# Substitutions in a nanobody against a phosphopantetheine-binding protein

The target is a phosphopantetheine-binding protein from Actinomycetes: MALEQDDQLRALWREVLGPDADPAAGFINSGGDSFKAVLLATRVFETTGRDLDYLDVLEADGLDALRALVARTAPRG

The starting nanobody, numbered sequentially rather than by an antibody scheme: DVQLQASGGGSVQAGGSLRLSCVASQNIFRNAVMGWYRQVPGSQRERVALIDDRRTDYAGSVEGRFTISRDNAKNSIYLQMNNLKPEDSAVYYCRAVLDGSYWGQGTQVTVSS

Backbone model:
Amino acid sequence: MALEQDDQLRALWREVLGPDADPAAGFINSGGDSFKAVLLATRVFETTGRDLDYLDVLEADGLDALRALVARTAPRG
Amino acid sequence: DVQLQASGGGSVQAGGSLRLSCVASQNIFRNAVMGWYRQVPGSQRERVALIDDRRTDYAGSVEGRFTISRDNAKNSIYLQMNNLKPEDSAVYYCRAVLDGSYWGQGTQVTVSS
């Protein structure tokens, strides 16, 4: 369950930011912007039920930060 | 007036077309990421398409059939829906994301086989 979700989040990170996105680099440093943050938050909601604030996604300092954000967000928000 | 007003829903046979419209207030429209979402009863809303001033994105289930567009002079986005299928039947909502999330009233799309 947790490992499967971690794999999903990695895939979504690459889907939104590109296959070359470094998971250790921050969202903005990977070419993220408001559009991509809204998209990633929406995709995370569709796959996990976790309703992330797009501003928190925008400020994420890497994939591990995204994982932490998902882990602390209740499925309905 | 911080309202999103969606219109253009209706009933159509499979294979048909519909065009949805959503007008937003100027202060919302200019700075927001906008989009269309849909919902069938008992399910969560799902993304259909997103748009900003330069880019679009589509859910895989509608890519190639639906087109999102914007008209800045009318503060509006549109969803052209071609080759409609019964599984496209839903209430469609427009959304604007700026400092928060704003949702329009839904418009029903019904596609009969």

Every structure and binding outcome described here is computed, not measured.

## Mutant 1: D52R

Problem. The starting nanobody is the first template, the best design so far, against which a mutant is compared. What does reversing a charge in its CDR2 with D52R do?

Solution. D52R is predicted to impair binding severely. Binder D52 rests against F35 on a target helix, whereas the mutant cannot be placed reliably on the target. Arginine's length or charge may be responsible, but there are no dependable contacts to show which.

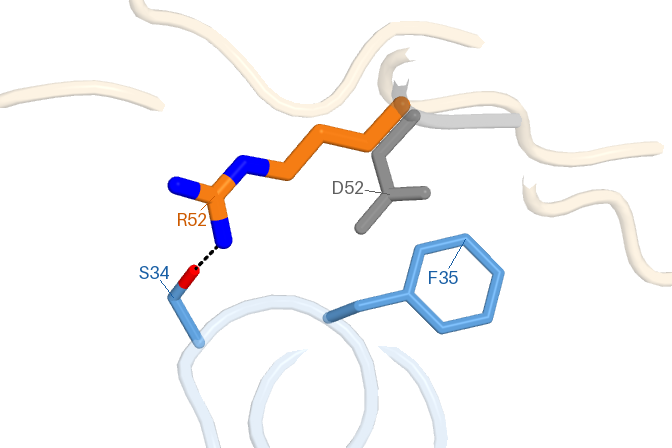
D52R near target S34 and F35, with the old side chain in gray, the new one in orange and target residues in blue. Only one of the repeated predictions is pictured each time, with dashes for its possible hydrogen bonds; some don't hold up in repeat predictions, and the text doesn't count them.

## Mutant 2: G100R

Problem. G100R puts a long, positive side chain in place of a CDR3 glycine. How does the mutant fare?

Solution. It ranks higher and becomes the template. Neither residue at binder position 100 touches the target consistently. The only new feature is that binder R45 comes near target R76, a pairing of like charges, so the contacts do not explain the gain.

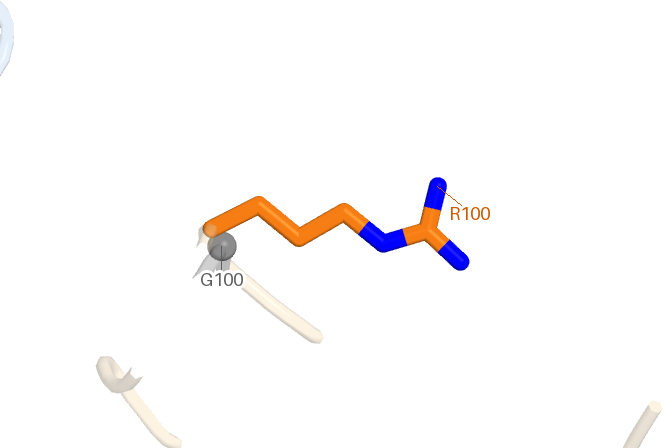
G100R, with no target residue close enough to be drawn.

## Mutant 3: V97D

Problem. What follows when V97D exchanges a hydrophobic CDR3 residue for an acidic one of similar size?

Solution. The substitution is predicted to improve binding, and the template becomes V97D/G100R. Aspartate lies against target V38 and Y54, just as valine does. It may preserve the fit while better suiting a partly exposed position, though the unchanged contacts cannot confirm this.

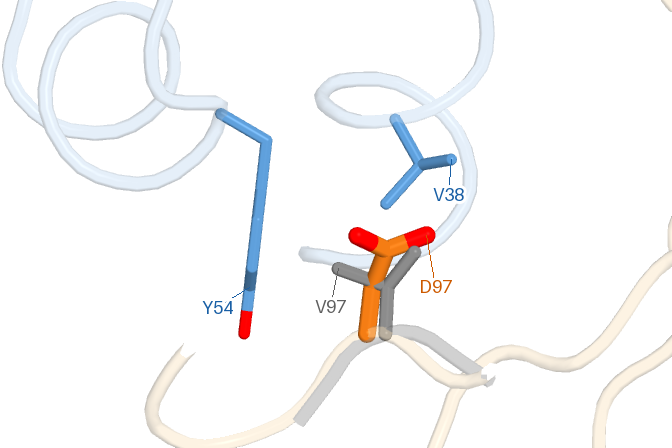
V97D beside target V38 and Y54.

## Mutant 4: D52T

Problem. D52T keeps this CDR2 residue small and polar but removes its charge. What is the effect?

Solution. The mutant is a far poorer predicted binder, so D52 stays. Threonine still meets target F35, and binder Y37 even gains a hydrogen bond to target T42. Touching F35 is apparently not enough, which suggests that aspartate's charge or shape matters.

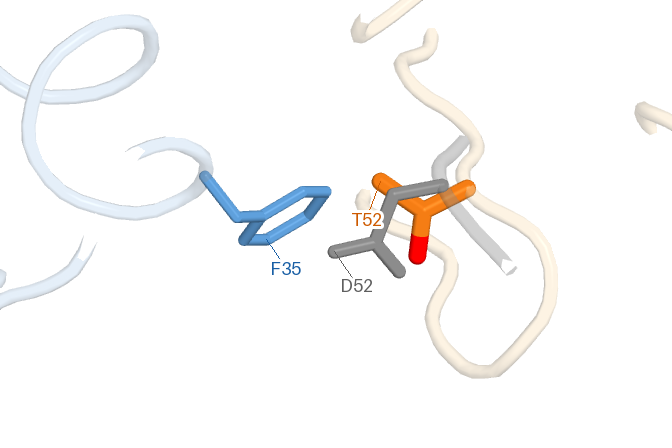
D52T next to target F35.

## Mutant 5: T56V

Problem. T56V replaces a hydroxyl with a methyl group in CDR2. How does the design respond?

Solution. The change is predicted to be tolerated, with no clear gain, and the template keeps T56. Both side chains only graze target F35, so polarity here probably has little bearing on the interface.

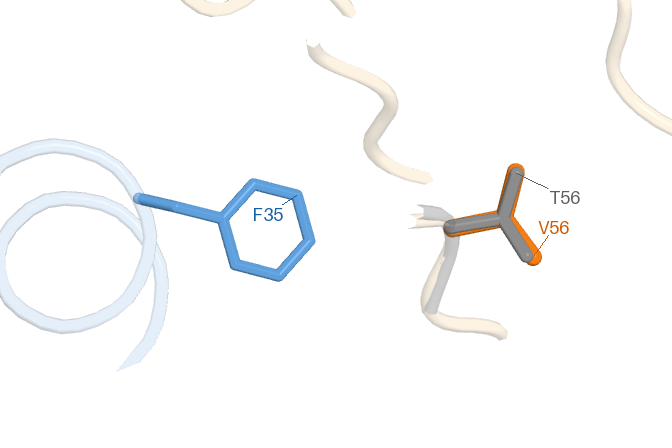
T56V near target F35.

## Mutant 6: R95S

Problem. What happens when R95S shortens a CDR3 side chain and removes its positive charge?

Solution. The ranking hardly moves, and R95 is retained. Arginine brushes target V38 and T42, while serine makes no lasting contact. Elsewhere, binder Y37 settles against target T42, binder R47 hydrogen-bonds to that same threonine, and binder L98 reaches target A41. In exchange, binder D97 leaves target V38, and L98 loses its backbone hydrogen bond to target Y54. These gains and losses may roughly cancel.

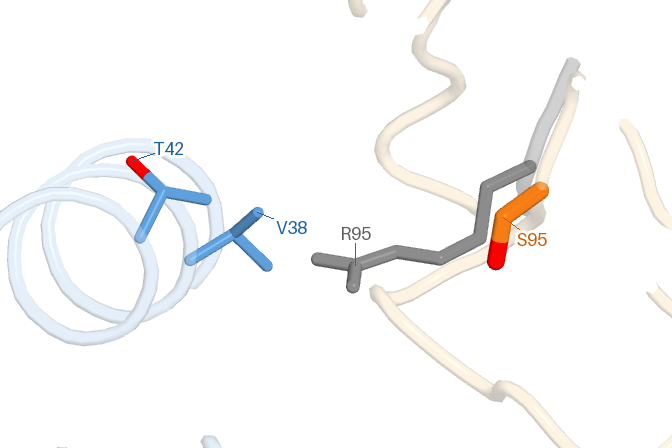
R95S with target V38 and T42.

## Mutant 7: V33I

Problem. V33I adds a carbon to a branched side chain in CDR1. Where does it rank?

Solution. It ranks lower than the template and is set aside. Isoleucine touches target S34, F35 and V38, as valine does. The extra bulk finds no new partner, so valine may already fill the space at the start of this target helix.

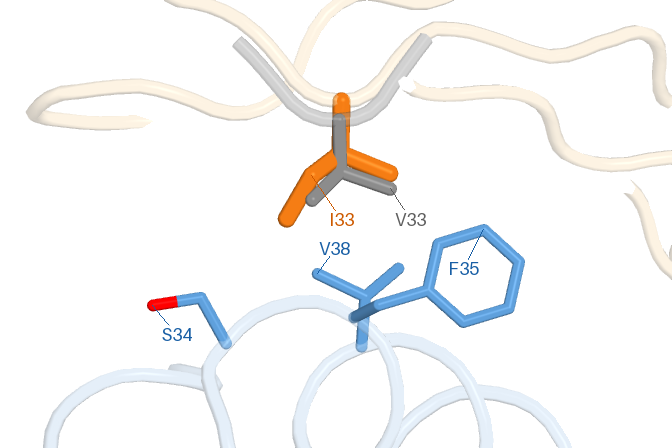
V33I among target S34, F35 and V38.

## Mutant 8: D57L

Problem. D57L turns an acidic CDR2 residue into a hydrophobic one. What is the predicted result?

Solution. The substitution is predicted to be highly damaging and is dropped. Binder D57 lies against target F35 and L39, which might seem natural partners for leucine, yet the mutant has no convincing placement on the target. The carboxylate may help organize CDR2, or may need to face water. Hydrophobic neighbours alone do not show that a position needs a hydrophobic residue.

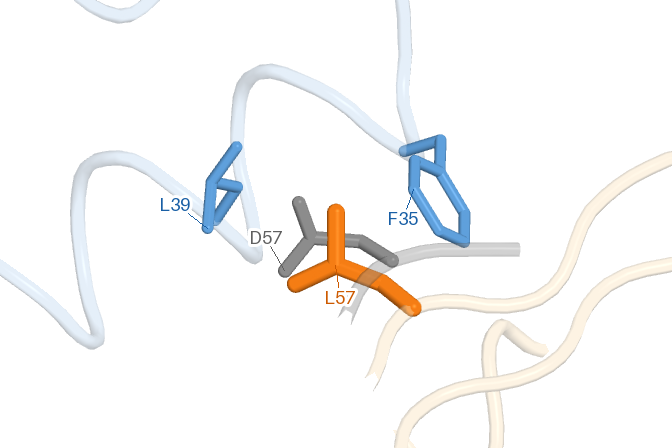
D57L beside target F35 and L39.

## Mutant 9: D52E

Problem. How does D52E, which keeps the negative charge and adds a methylene group, compare with the template?

Solution. It ranks far lower, leaving D52 in place. Glutamate maintains the contact with target F35 but brings its charge close to the acidic target D33. Repulsion may add to the cost, although the losses with neutral threonine and positive arginine point to a broader need for aspartate's geometry.

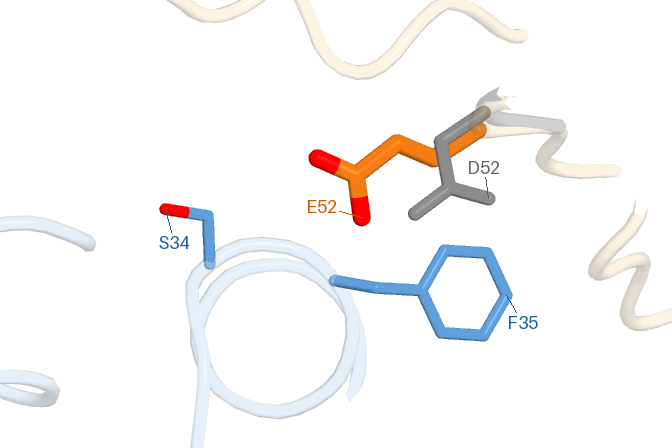
D52E near target S34 and F35.

## Mutant 10: R55G

Problem. R55G removes a CDR2 side chain altogether. What does that do?

Solution. It is predicted to impair binding greatly, and the template keeps R55. This arginine forms a salt bridge with D33 in a target loop and leans on target F35. With glycine, no reliable bound arrangement emerges. Loss of the charge pairing and packing is the likely cause, perhaps compounded by a more flexible CDR2.

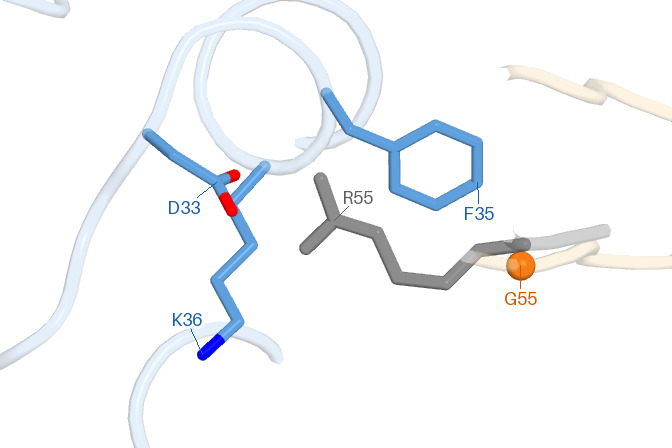
R55G with target D33, F35 and K36.

## Mutant 11: L50M

Problem. L50M swaps a branched hydrophobic residue in CDR2 for an unbranched one. How does it fare?

Solution. The mutant ranks about level with the template, which keeps L50. Methionine covers target F35, V38 and L39 just as leucine does. Its flexible, nonpolar chain presumably adapts to the same hydrophobic face of the helix.

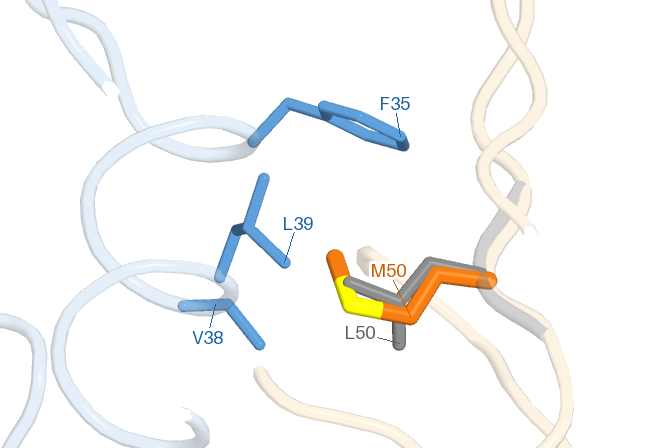
L50M against target F35, V38 and L39.

## Mutant 12: D52W

Problem. What comes of placing a large aromatic side chain in CDR2 with D52W?

Solution. The result is a much poorer predicted binder, and it is not carried forward. Tryptophan could in principle stack on target F35, which D52 touches, but the modelled complex becomes too uncertain to read. The ring may be too large, and it cannot reproduce the polar interactions of a carboxylate.

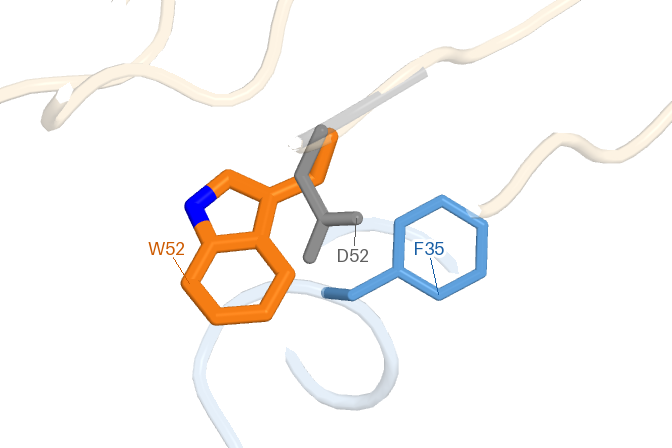
D52W next to target F35.

## Mutant 13: D97G

Problem. D97G replaces the aspartate introduced into CDR3 with glycine. What is the outcome?

Solution. The mutant ranks far lower, so D97 remains. Aspartate sits against target V38 and Y54, which glycine scarcely reaches. Binder Y37 gains contact with target T42, evidently without making up the loss. Position 97 seems to need a side chain to fill this space or to steady the loop.

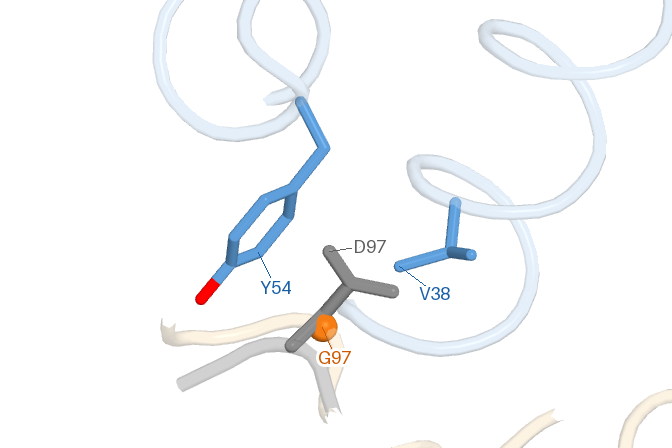
D97G near target V38 and Y54.

## Mutant 14: D99G

Problem. D99G replaces another CDR3 aspartate with glycine. What is the outcome here?

Solution. This substitution is predicted to be advantageous, making V97D/D99G/G100R the template. Binder D99 only skims target L55, whereas G99 forms a backbone hydrogen bond to target Y54, and binder L98 gives up its own. Binder Y37 also meets target T42, though that contact appears in mutants that bring no gain. Removing the aspartate may let the loop lie more comfortably against Y54.

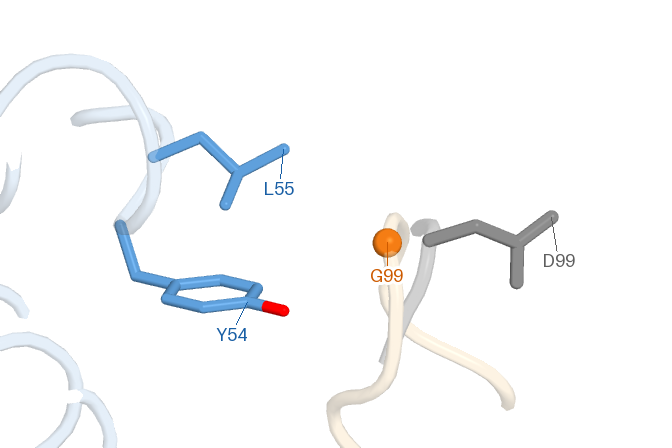
D99G near target Y54 and L55.

## Mutant 15: D52I

Problem. How does the updated template respond to D52I, which puts a branched hydrophobic residue in CDR2?

Solution. D52I is predicted to be very damaging and is discarded. The template's D52 still touches target F35, but the mutant cannot be positioned with any certainty. As with tryptophan, a hydrophobic partner for F35 appears to be no replacement for a short acidic one.

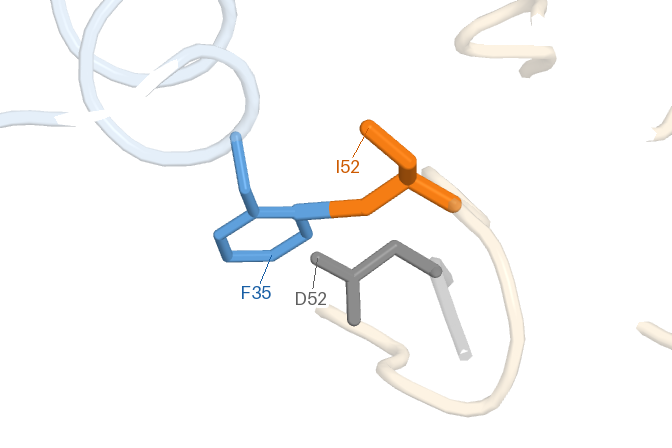
D52I beside target F35.

## Mutant 16: D97F

Problem. D97F introduces an aromatic ring into CDR3. How does it compare?

Solution. It is a poorer predicted binder, and D97 is kept. Phenylalanine contacts target V38 and Y54, as aspartate does, so the partners alone do not explain the drop. Taken with valine and glycine, it suggests that a compact polar side chain suits this position best.

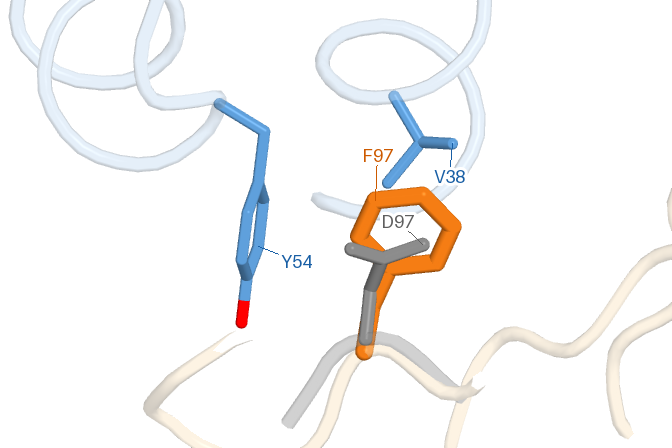
D97F with target V38 and Y54.

## Mutant 17: D52T

Problem. What does D52T do now that the template also carries D99G?

Solution. Again it ranks far lower, and the template is unchanged. Where D52 rests on target F35, threonine this time yields no trustworthy complex. The preference for aspartate in CDR2 thus seems to hold with either version of CDR3.

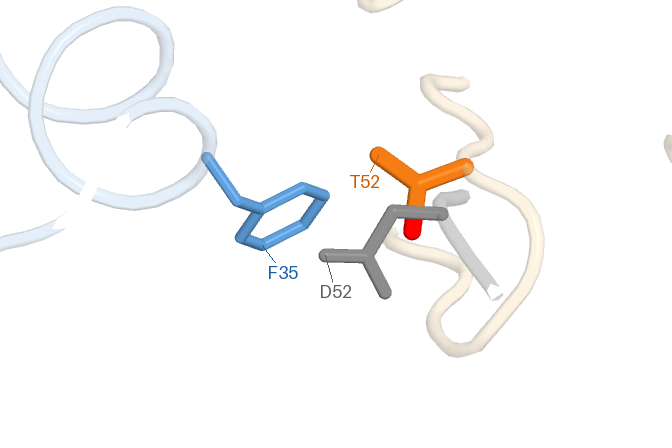
D52T near target F35.

## Mutant 18: L50I

Problem. L50I keeps the size of this CDR2 side chain but moves its branch nearer the backbone. What is the effect?

Solution. The substitution is predicted to impair binding sharply, so L50 stays. Isoleucine retains target F35 and L39 but loses V38. Leucine and methionine both reach V38, and neither branches at the beta carbon, which suggests that shape and reach matter here as well as hydrophobicity.

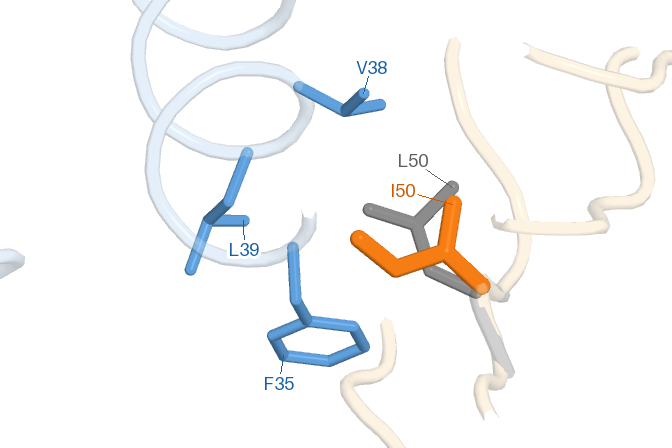
L50I with target F35, V38 and L39.

## Mutant 19: G99Y

Problem. G99Y puts a bulky aromatic residue in place of the CDR3 glycine. Where does this mutant rank?

Solution. It ranks about the same, and G99 is retained. Tyrosine preserves the backbone hydrogen bond to target Y54, while binder R45 gains a salt bridge with target D51 without evident net benefit. Since such different residues perform alike, the gain from D99G probably owes more to removing aspartate than to glycine's small size or flexibility.

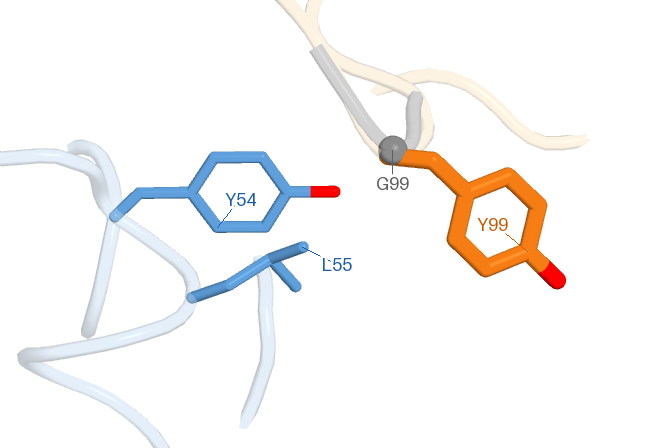
G99Y beside target Y54 and L55.

## The final design: V97D/D99G/G100R

The best design overall carries V97D/D99G/G100R, all in CDR3. It is a far better predicted binder than the starting nanobody, and its interface is modelled with confidence.

Its sequence is: DVQLQASGGGSVQAGGSLRLSCVASQNIFRNAVMGWYRQVPGSQRERVALIDDRRTDYAGSVEGRFTISRDNAKNSIYLQMNNLKPEDSAVYYCRADLGRSYWGQGTQVTVSS

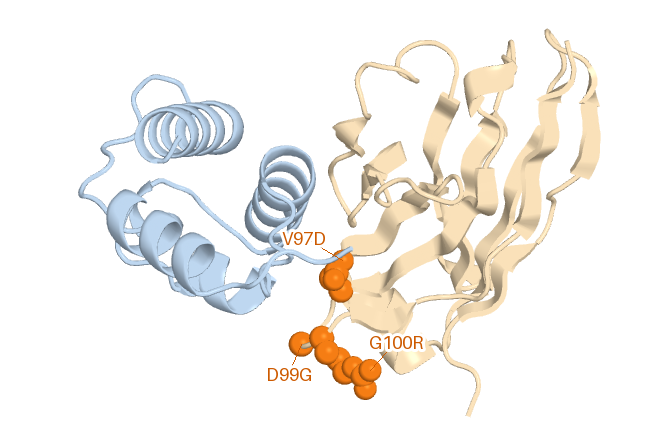
The whole final complex, with the target in pale blue, the binder in pale orange and the V97D/D99G/G100R substitutions as orange spheres.

## What this target wants from a binder

The predictions favor a binder that fits closely over target F35, V38 and L39, chiefly through CDR2. Binder position 50 calls for a hydrophobic side chain that reaches V38, either leucine or methionine. Around it, they favor aspartate at 52 and 57, arginine at 55 to pair with target D33, and valine over isoleucine at 33 in CDR1. Framework residues Y37, Q44 and R47 extend the interface along the helix toward target T42, F45 and E46, but their preferences are untested.

In CDR3, the predictions favor a compact aspartate at 97 against target V38 and Y54, and glycine or tyrosine at 99, where the backbone bonds to Y54. Arginine is preferred to glycine at 100, for reasons the contacts leave open. Binder positions 56 and 95 are peripheral and accept valine and serine, respectively.

The changes to avoid, on these predictions, are replacing binder D52, even with glutamate, removing the side chain at 55 or 97, and placing isoleucine at 50, leucine at 57 or phenylalanine at 97. Although this target surface is largely hydrophobic, no hydrophobic replacement tried for the binder's aspartates is predicted to suit it as well.